Designing a minibinder for osmotically inducible protein C

The target is osmotically inducible protein C from Listeriaceae, possibly a single domain of it.

Target sequence: MELVKNGKVLELVHPNGNWTLIKEEGFSPVQITVAAVAACSGYVYQTLLEKKRIELNDITIHTDYEQDQESAVHVLTKINVTFTVDLVDKSNQAKAEKAVHLVKDACPVAKSLDPSIEINEIVVFK

Starting minibinder sequence: GSLKEELIELFEEAAEKVAEAVKSGESTEDVEEETKERVLEILDRNRDKGVDIMDVFALFADFVDYAADHGAEGFEERLEEAFDELLQ

All structures and binding effects described here are computed, not measured.

K17R changes a lysine in the binder's first helix that has no lasting contact with the target. What consequence does it have for binding? Essentially none is predicted. The variant cannot be placed on the target with confidence, so its contacts are unknown, and the starting design is kept.

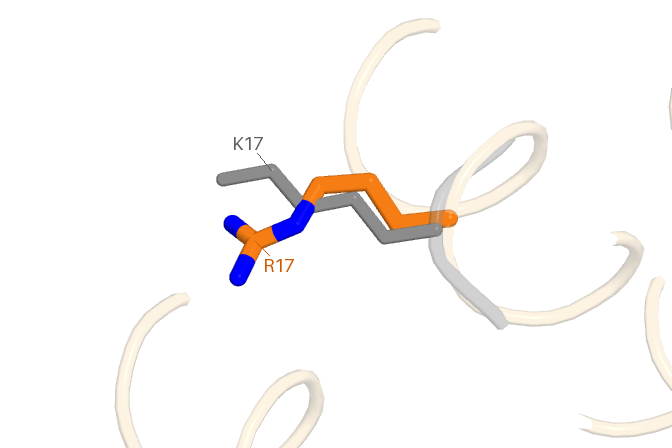
K17R, with no target residue near enough to draw; close-ups show old side chains in gray, new ones in orange and target residues in blue. The close-ups each come from a single predicted structure, whose polar contacts are dashed; the description keeps to bonds found in a majority of the models.

E41A, in the binder's second helix, and A68E, in its third, replace residues that make no regular target contact. Does the binder bind better with this pair? Yes, it is predicted to. A41 stays out of contact, while E68 lies against target K98 and forms a salt bridge with it, as binder D65 loses its own bridge to that lysine. A better-placed negative charge may explain the gain, although neither mutation is tested alone. Both are carried forward.

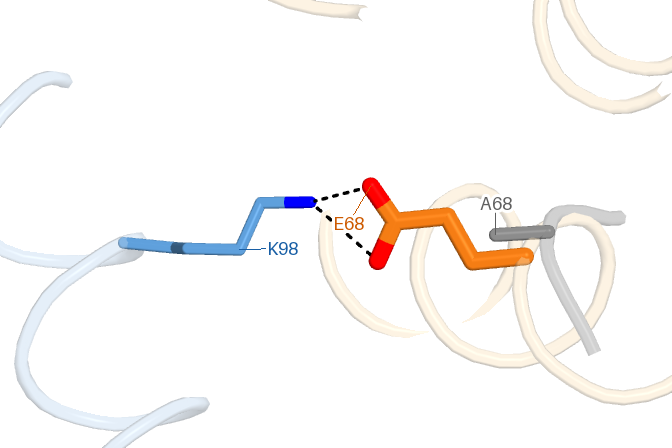
A68E beside target K98.

M54I alters a third-helix methionine that rests against target V44, T47, L48 and K51. Is binding tightened or loosened? Tightened, by the look of the prediction. I54 touches the same residues, and its binder neighbor I53 picks up a contact with target A106. Isoleucine is branched and less flexible than methionine, so it may fill this largely nonpolar patch with less loss of freedom. M54I joins the best design so far.

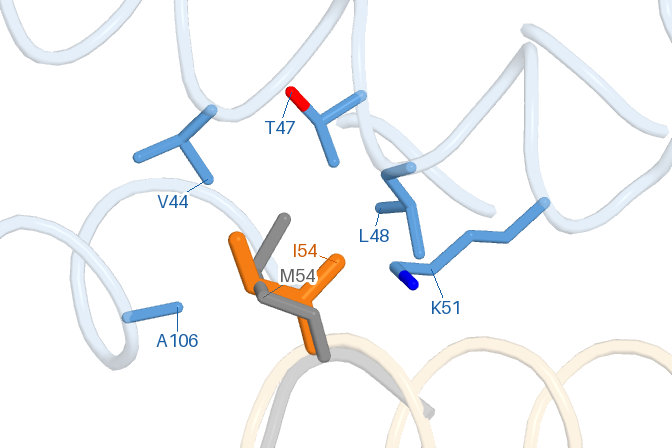
M54I among target V44, T47, L48, K51 and A106.

K36R and F60I come together. Binder K36, in the second helix, touches target L102 and D105 and forms a salt bridge with the latter; binder F60, in the third, also leans on L102. Would you expect the pair to help the binder engage the target? No, it is predicted to hinder engagement severely. No reliable bound arrangement emerges, so there are no new contacts to inspect. Disturbing the cover over L102 from both helices is a possible cause, and the variant is dropped.

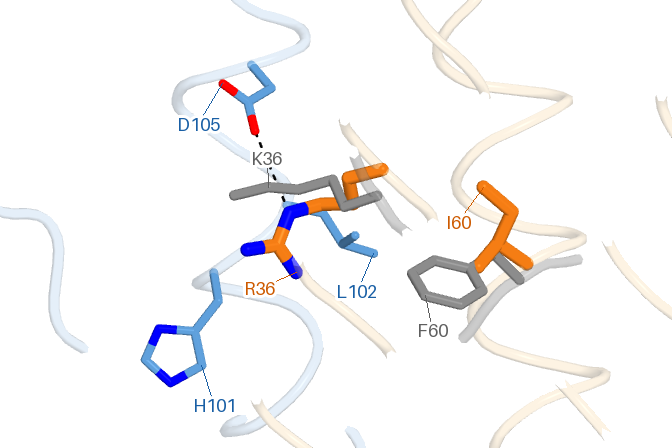
K36R and F60I with target H101, L102 and D105.

A61S and D69E both lie in the binder's third helix, where A61 touches target K52 and D69 has no stable partner. Is binding diminished in this variant? No, predicted binding is enhanced. S61 keeps the contact with K52 and adds a hydrogen bond to it, E69 forms a salt bridge with target K95, and binder T28 gains a hydrogen bond to target K98. A small hydroxyl group and a longer acidic side chain both plausibly suit these lysines, though their shares of the gain cannot be separated. Both mutations are kept.

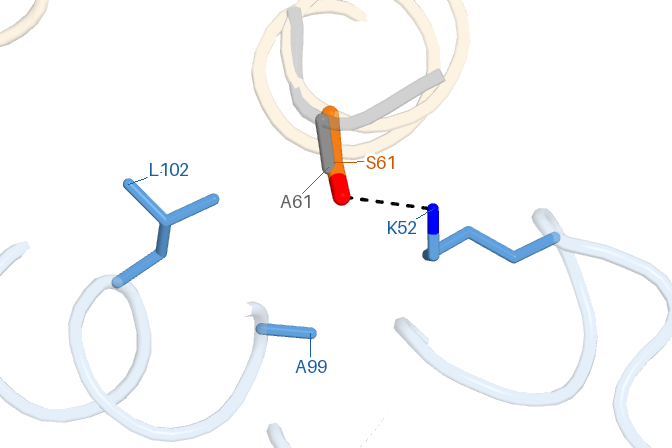
A61S near target K52, A99 and L102.

S61R replaces the serine now hydrogen-bonded to target K52, and V64E replaces a nearby binder valine that only grazes target K98. What consequence do they have for binding? Predicted binding becomes much weaker. R61 spreads across target K52, K98, A99 and L102, bringing its positive charge close to that of K98. E64 finds no partner, and the hydrogen bonds from binder positions 61 and 28 disappear. Crowding and charge repulsion are likely contributors, although V64E may share the blame. The best design so far stands.

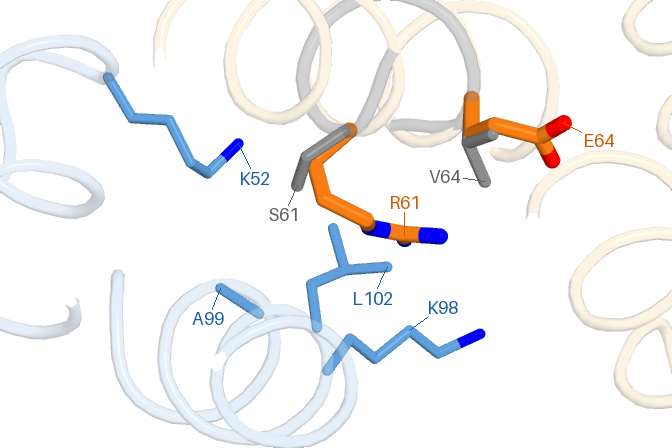
S61R and V64E with target K52, K98, A99 and L102.

D30A removes a charge from the binder's second helix, at a position with no sustained target contact. Does the binder bind better with it? No, about the same in the prediction. The alanine does not engage the target either, which probably explains the lack of effect, and it is not adopted.

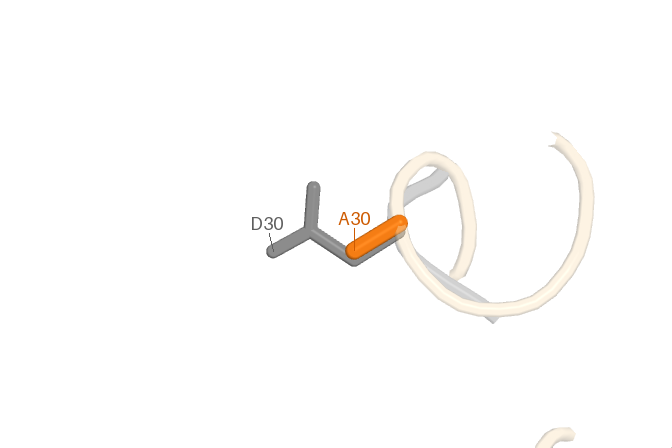
D30A, with no target residue within drawing range.

F57M and D62Y change the binder's third helix, where F57 sits against target L102, D105 and A106 and D62 forms a salt bridge with target K52. Is binding tightened or loosened? Greatly loosened, according to the model. M57 reaches only L102, Y62 merely brushes K52, and binder T28 loses its hydrogen bond to target K98. The variant gives up both a broad aromatic surface and a charge pair, and either loss could account for much of the decline. It is discarded.

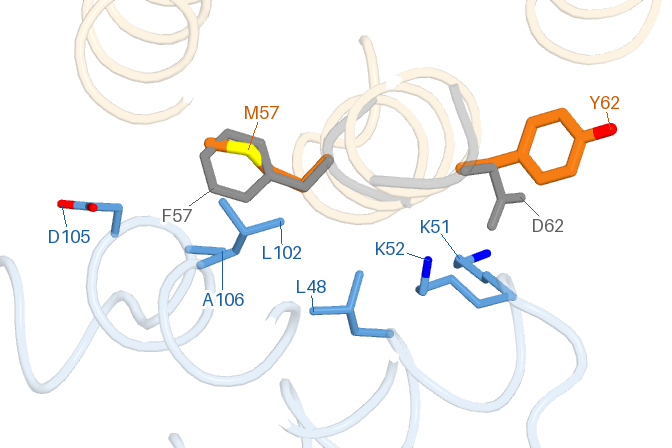
F57M and D62Y with target L48, K51, K52, L102, D105 and A106.

K36R is now combined with L40F, in the same binder helix. The original K36 touches target L102 and bridges to target D105, while L40 rests against D105. Would you expect these mutations to help engagement? No, the model suggests they hinder it. R36 keeps the L102 contact and the salt bridge but no longer nestles against D105, and F40 meets target K111 instead of D105. Binder E68 gains some contact with target K98. The bulkier pair may fit less well around D105, and neither is retained.

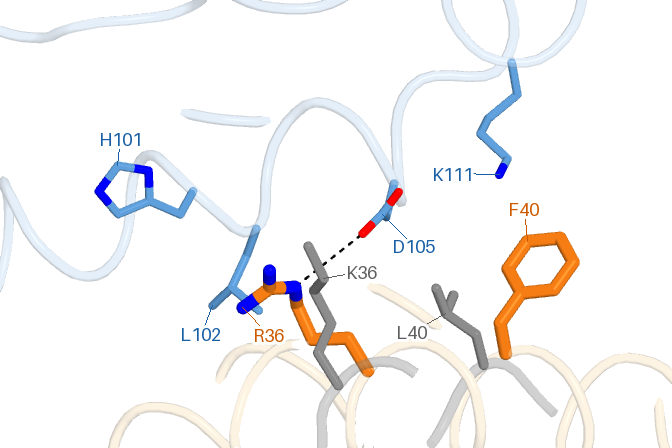
K36R and L40F near target H101, L102, D105 and K111.

S61D, on its own, puts an acid in place of the binder serine that hydrogen-bonds to target K52. Is binding diminished in this variant? Yes, the computed binding is diminished. D61 forms salt bridges with target K52 and K98 but also presses against nonpolar target A99 and L102. Around K98, binder D65 gains a bridge, while binder E68 loses one and binder T28 loses its hydrogen bond. Taken with the arginine variant, this suggests a tight spot that suits a small, neutral side chain better than a charge of either sign. Serine stays.

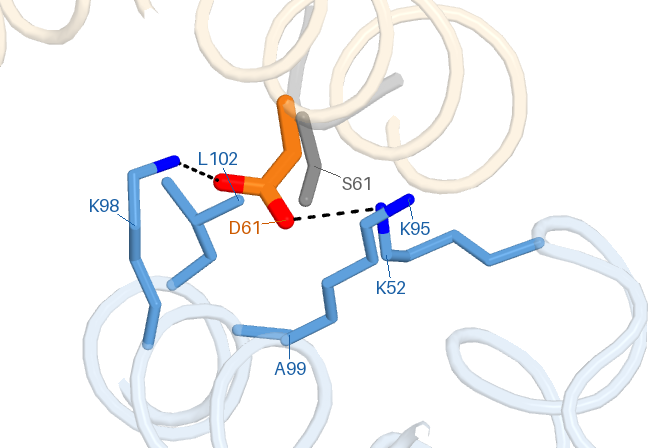
S61D among target K52, K95, K98, A99 and L102.

E20A trims a glutamate in the binder's first helix that has no regular partner on the target. What consequence does it have for binding? Next to none, the model says. A20 is likewise out of contact, so this charge seems to matter little to the interface, and the best design so far is unchanged.

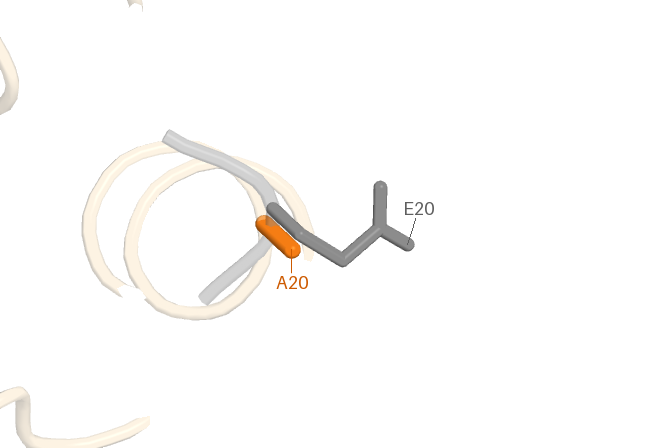
E20A, with no target residue close enough to appear.

A67V enlarges an alanine that belongs to the binder's third helix but does not engage the target. Does the binder bind better with it? No, predicted binding is about the same. Valine makes no lasting contact either, so the extra nonpolar bulk apparently has nothing on the target to cover. The mutation is left behind.

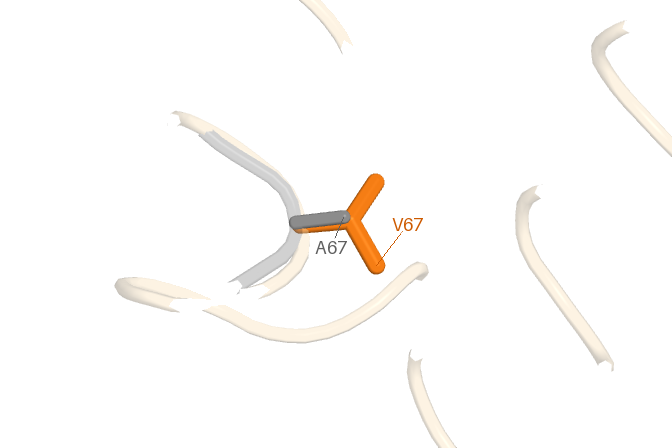
A67V, with no target residue near enough to show.

L40V shortens the binder leucine that lies against target D105, and D84R reverses a charge in the fourth helix, at a position out of contact with the target. Is binding tightened or loosened? Seemingly neither, in the prediction. V40 only skims D105, and R84 finds no partner. Unless the mutations offset each other, close contact from position 40 is probably not essential. Neither is taken up.

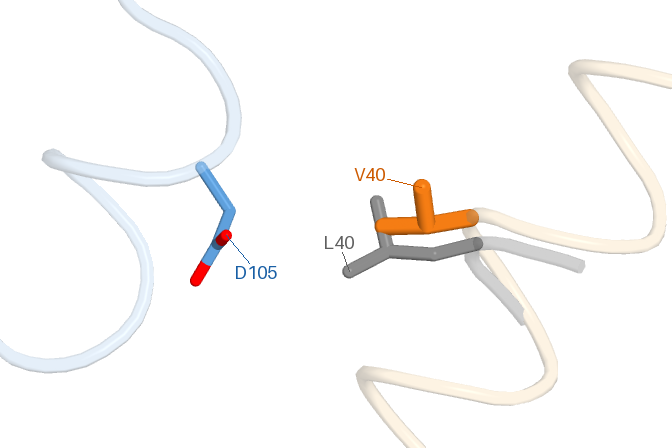
L40V beside target D105.

A58R and E69L both affect the binder's third helix, where A58 touches target K51 and E69 bridges to target K95. Would you expect them to help engagement? No, they are predicted to hinder it. R58 extends over target L48, K51 and K52, binder D55 no longer lies snugly against K51, and L69 has no steady partner. Placing a positive charge among lysines and removing a salt bridge are both plausible costs, and this variant cannot tell them apart. It is set aside.

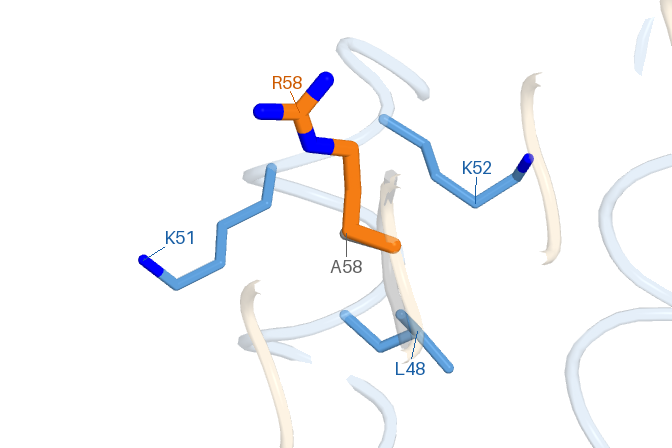
A58R with target L48, K51 and K52.

F75I replaces a phenylalanine in the binder's fourth helix that has no persistent contact with the target. Is binding diminished in this variant? No, it is computed to be enhanced. I75 also stays out of contact, so the interface does not explain the gain. An effect on how the binder's own helices fit together is possible, but only a guess. F75I becomes part of the best design so far.

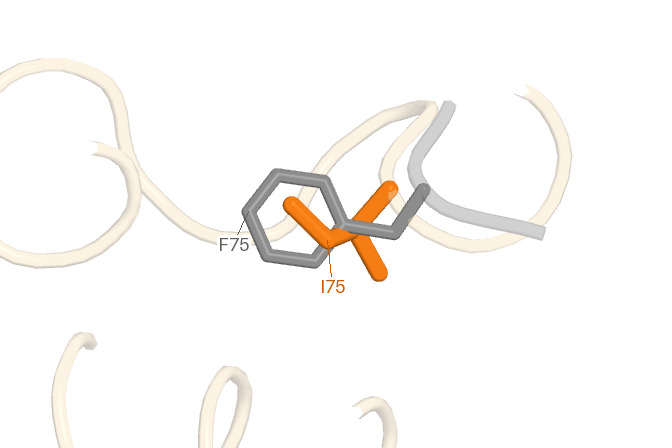
F75I, with no target residue in drawing range.

F83L changes another fourth-helix phenylalanine of the binder that does not engage the target. What consequence does it have for binding? Predicted binding is essentially unchanged. L83 makes no steady contact, and although binder E68 settles against target K98, that brings no evident benefit. The phenylalanine is retained.

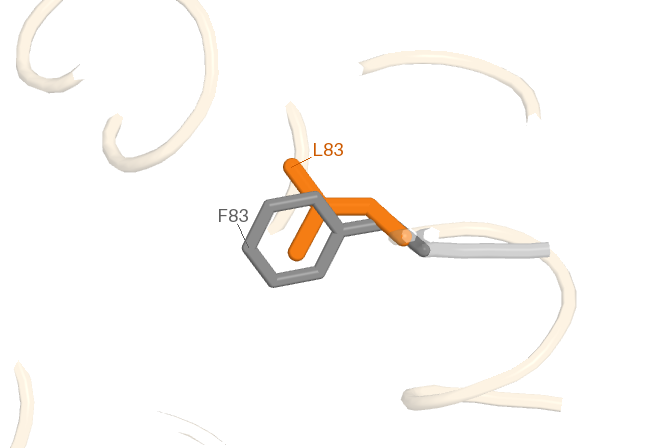
F83L, with no target residue close enough to draw.

F60W enlarges the binder ring that leans on target L102, and it comes with D84R, at the fourth-helix position that has no target partner. Does the binder bind better with them? No, it is predicted to bind worse. W60 still touches L102, and R84 remains out of contact, so the contacts offer no clear explanation. Since D84R also appears in a variant with little effect, the larger ring is the likelier cause, though it is not tested alone. Neither mutation is kept.

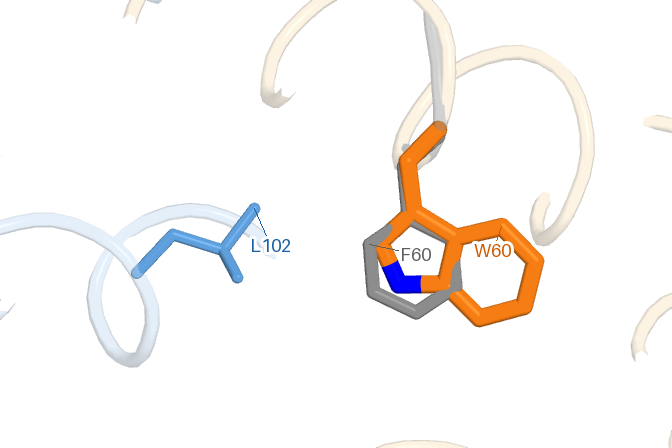
F60W beside target L102.

K36R is paired with D55I. Binder K36 touches target L102 and bridges to target D105, while binder D55, in the third helix, lies against target K51 and forms a salt bridge with it. Is binding tightened or loosened? Loosened, by the look of the model. R36 preserves the lysine's contacts. I55 still touches K51 but cannot pair with its charge, and binder I54 loses contact with that lysine. The missing bridge is a reasonable explanation, but every variant containing K36R fares worse, so the arginine may contribute. The variant is not adopted.

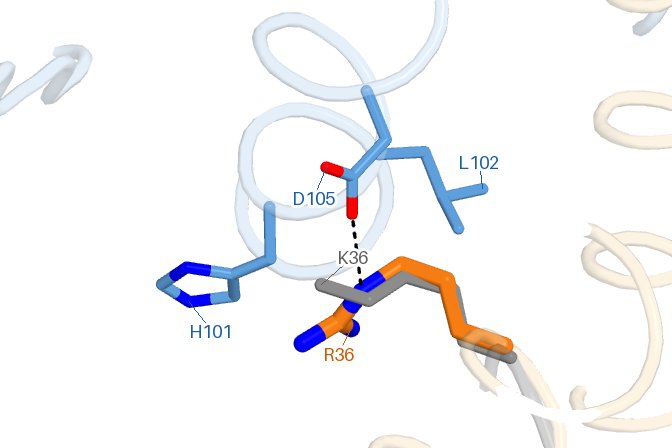
K36R with target H101, L102 and D105.

The best design overall carries E41A, M54I, A61S, A68E, D69E and F75I. It is predicted to bind far better than the starting design, and its interface is modelled with confidence.

Final minibinder sequence: GSLKEELIELFEEAAEKVAEAVKSGESTEDVEEETKERVLAILDRNRDKGVDIIDVFALFSDFVDYAEEHGAEGIEERLEEAFDELLQ

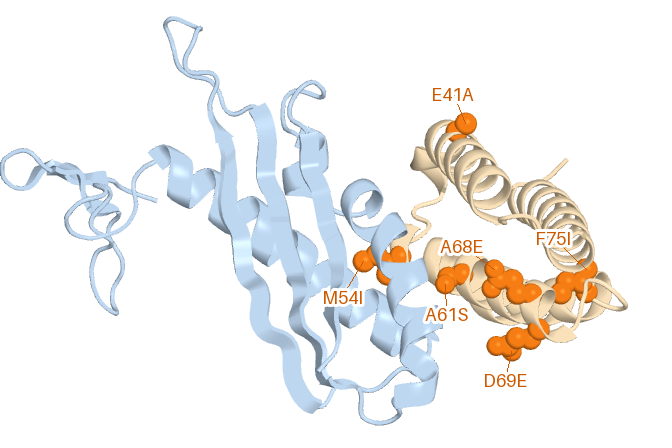
The whole final complex, with the target in pale blue, the binder in pale orange and side chains that differ from the start as orange spheres.

The predictions favor a binder that covers the nonpolar patches on this target's helices and offers acidic or polar partners to the lysines around them. The binder's third helix carries most of the interface. Isoleucine is preferred to methionine at binder position 54, against target V44, T47, L48 and K51. Binder F57 and F60 cover target L102, with F57 and I53 reaching target A106. From the second helix, binder K36 pairs with target D105, beside a seemingly less critical L40.

For the lysines, the favored design sets binder D55 against target K51, binder D62 and D65 against target K52, and binder E69 against target K95. Target K98 receives salt bridges from binder E32 and E68 and a hydrogen bond from binder T28. Binder positions 58 and 61 appear best kept small, with serine at 61 hydrogen-bonding to target K52.

The predictions argue against a charge at binder position 61, even one that makes new salt bridges. More tentatively, since the evidence comes from paired mutations, they discourage arginine at binder position 36 or 58, replacing the phenylalanines at 57 and 60, and trading the acids at 55, 62 or 69 for uncharged side chains. Mutations away from the interface mostly leave predicted binding alone, although isoleucine at binder position 75 is favored for reasons the contacts do not reveal.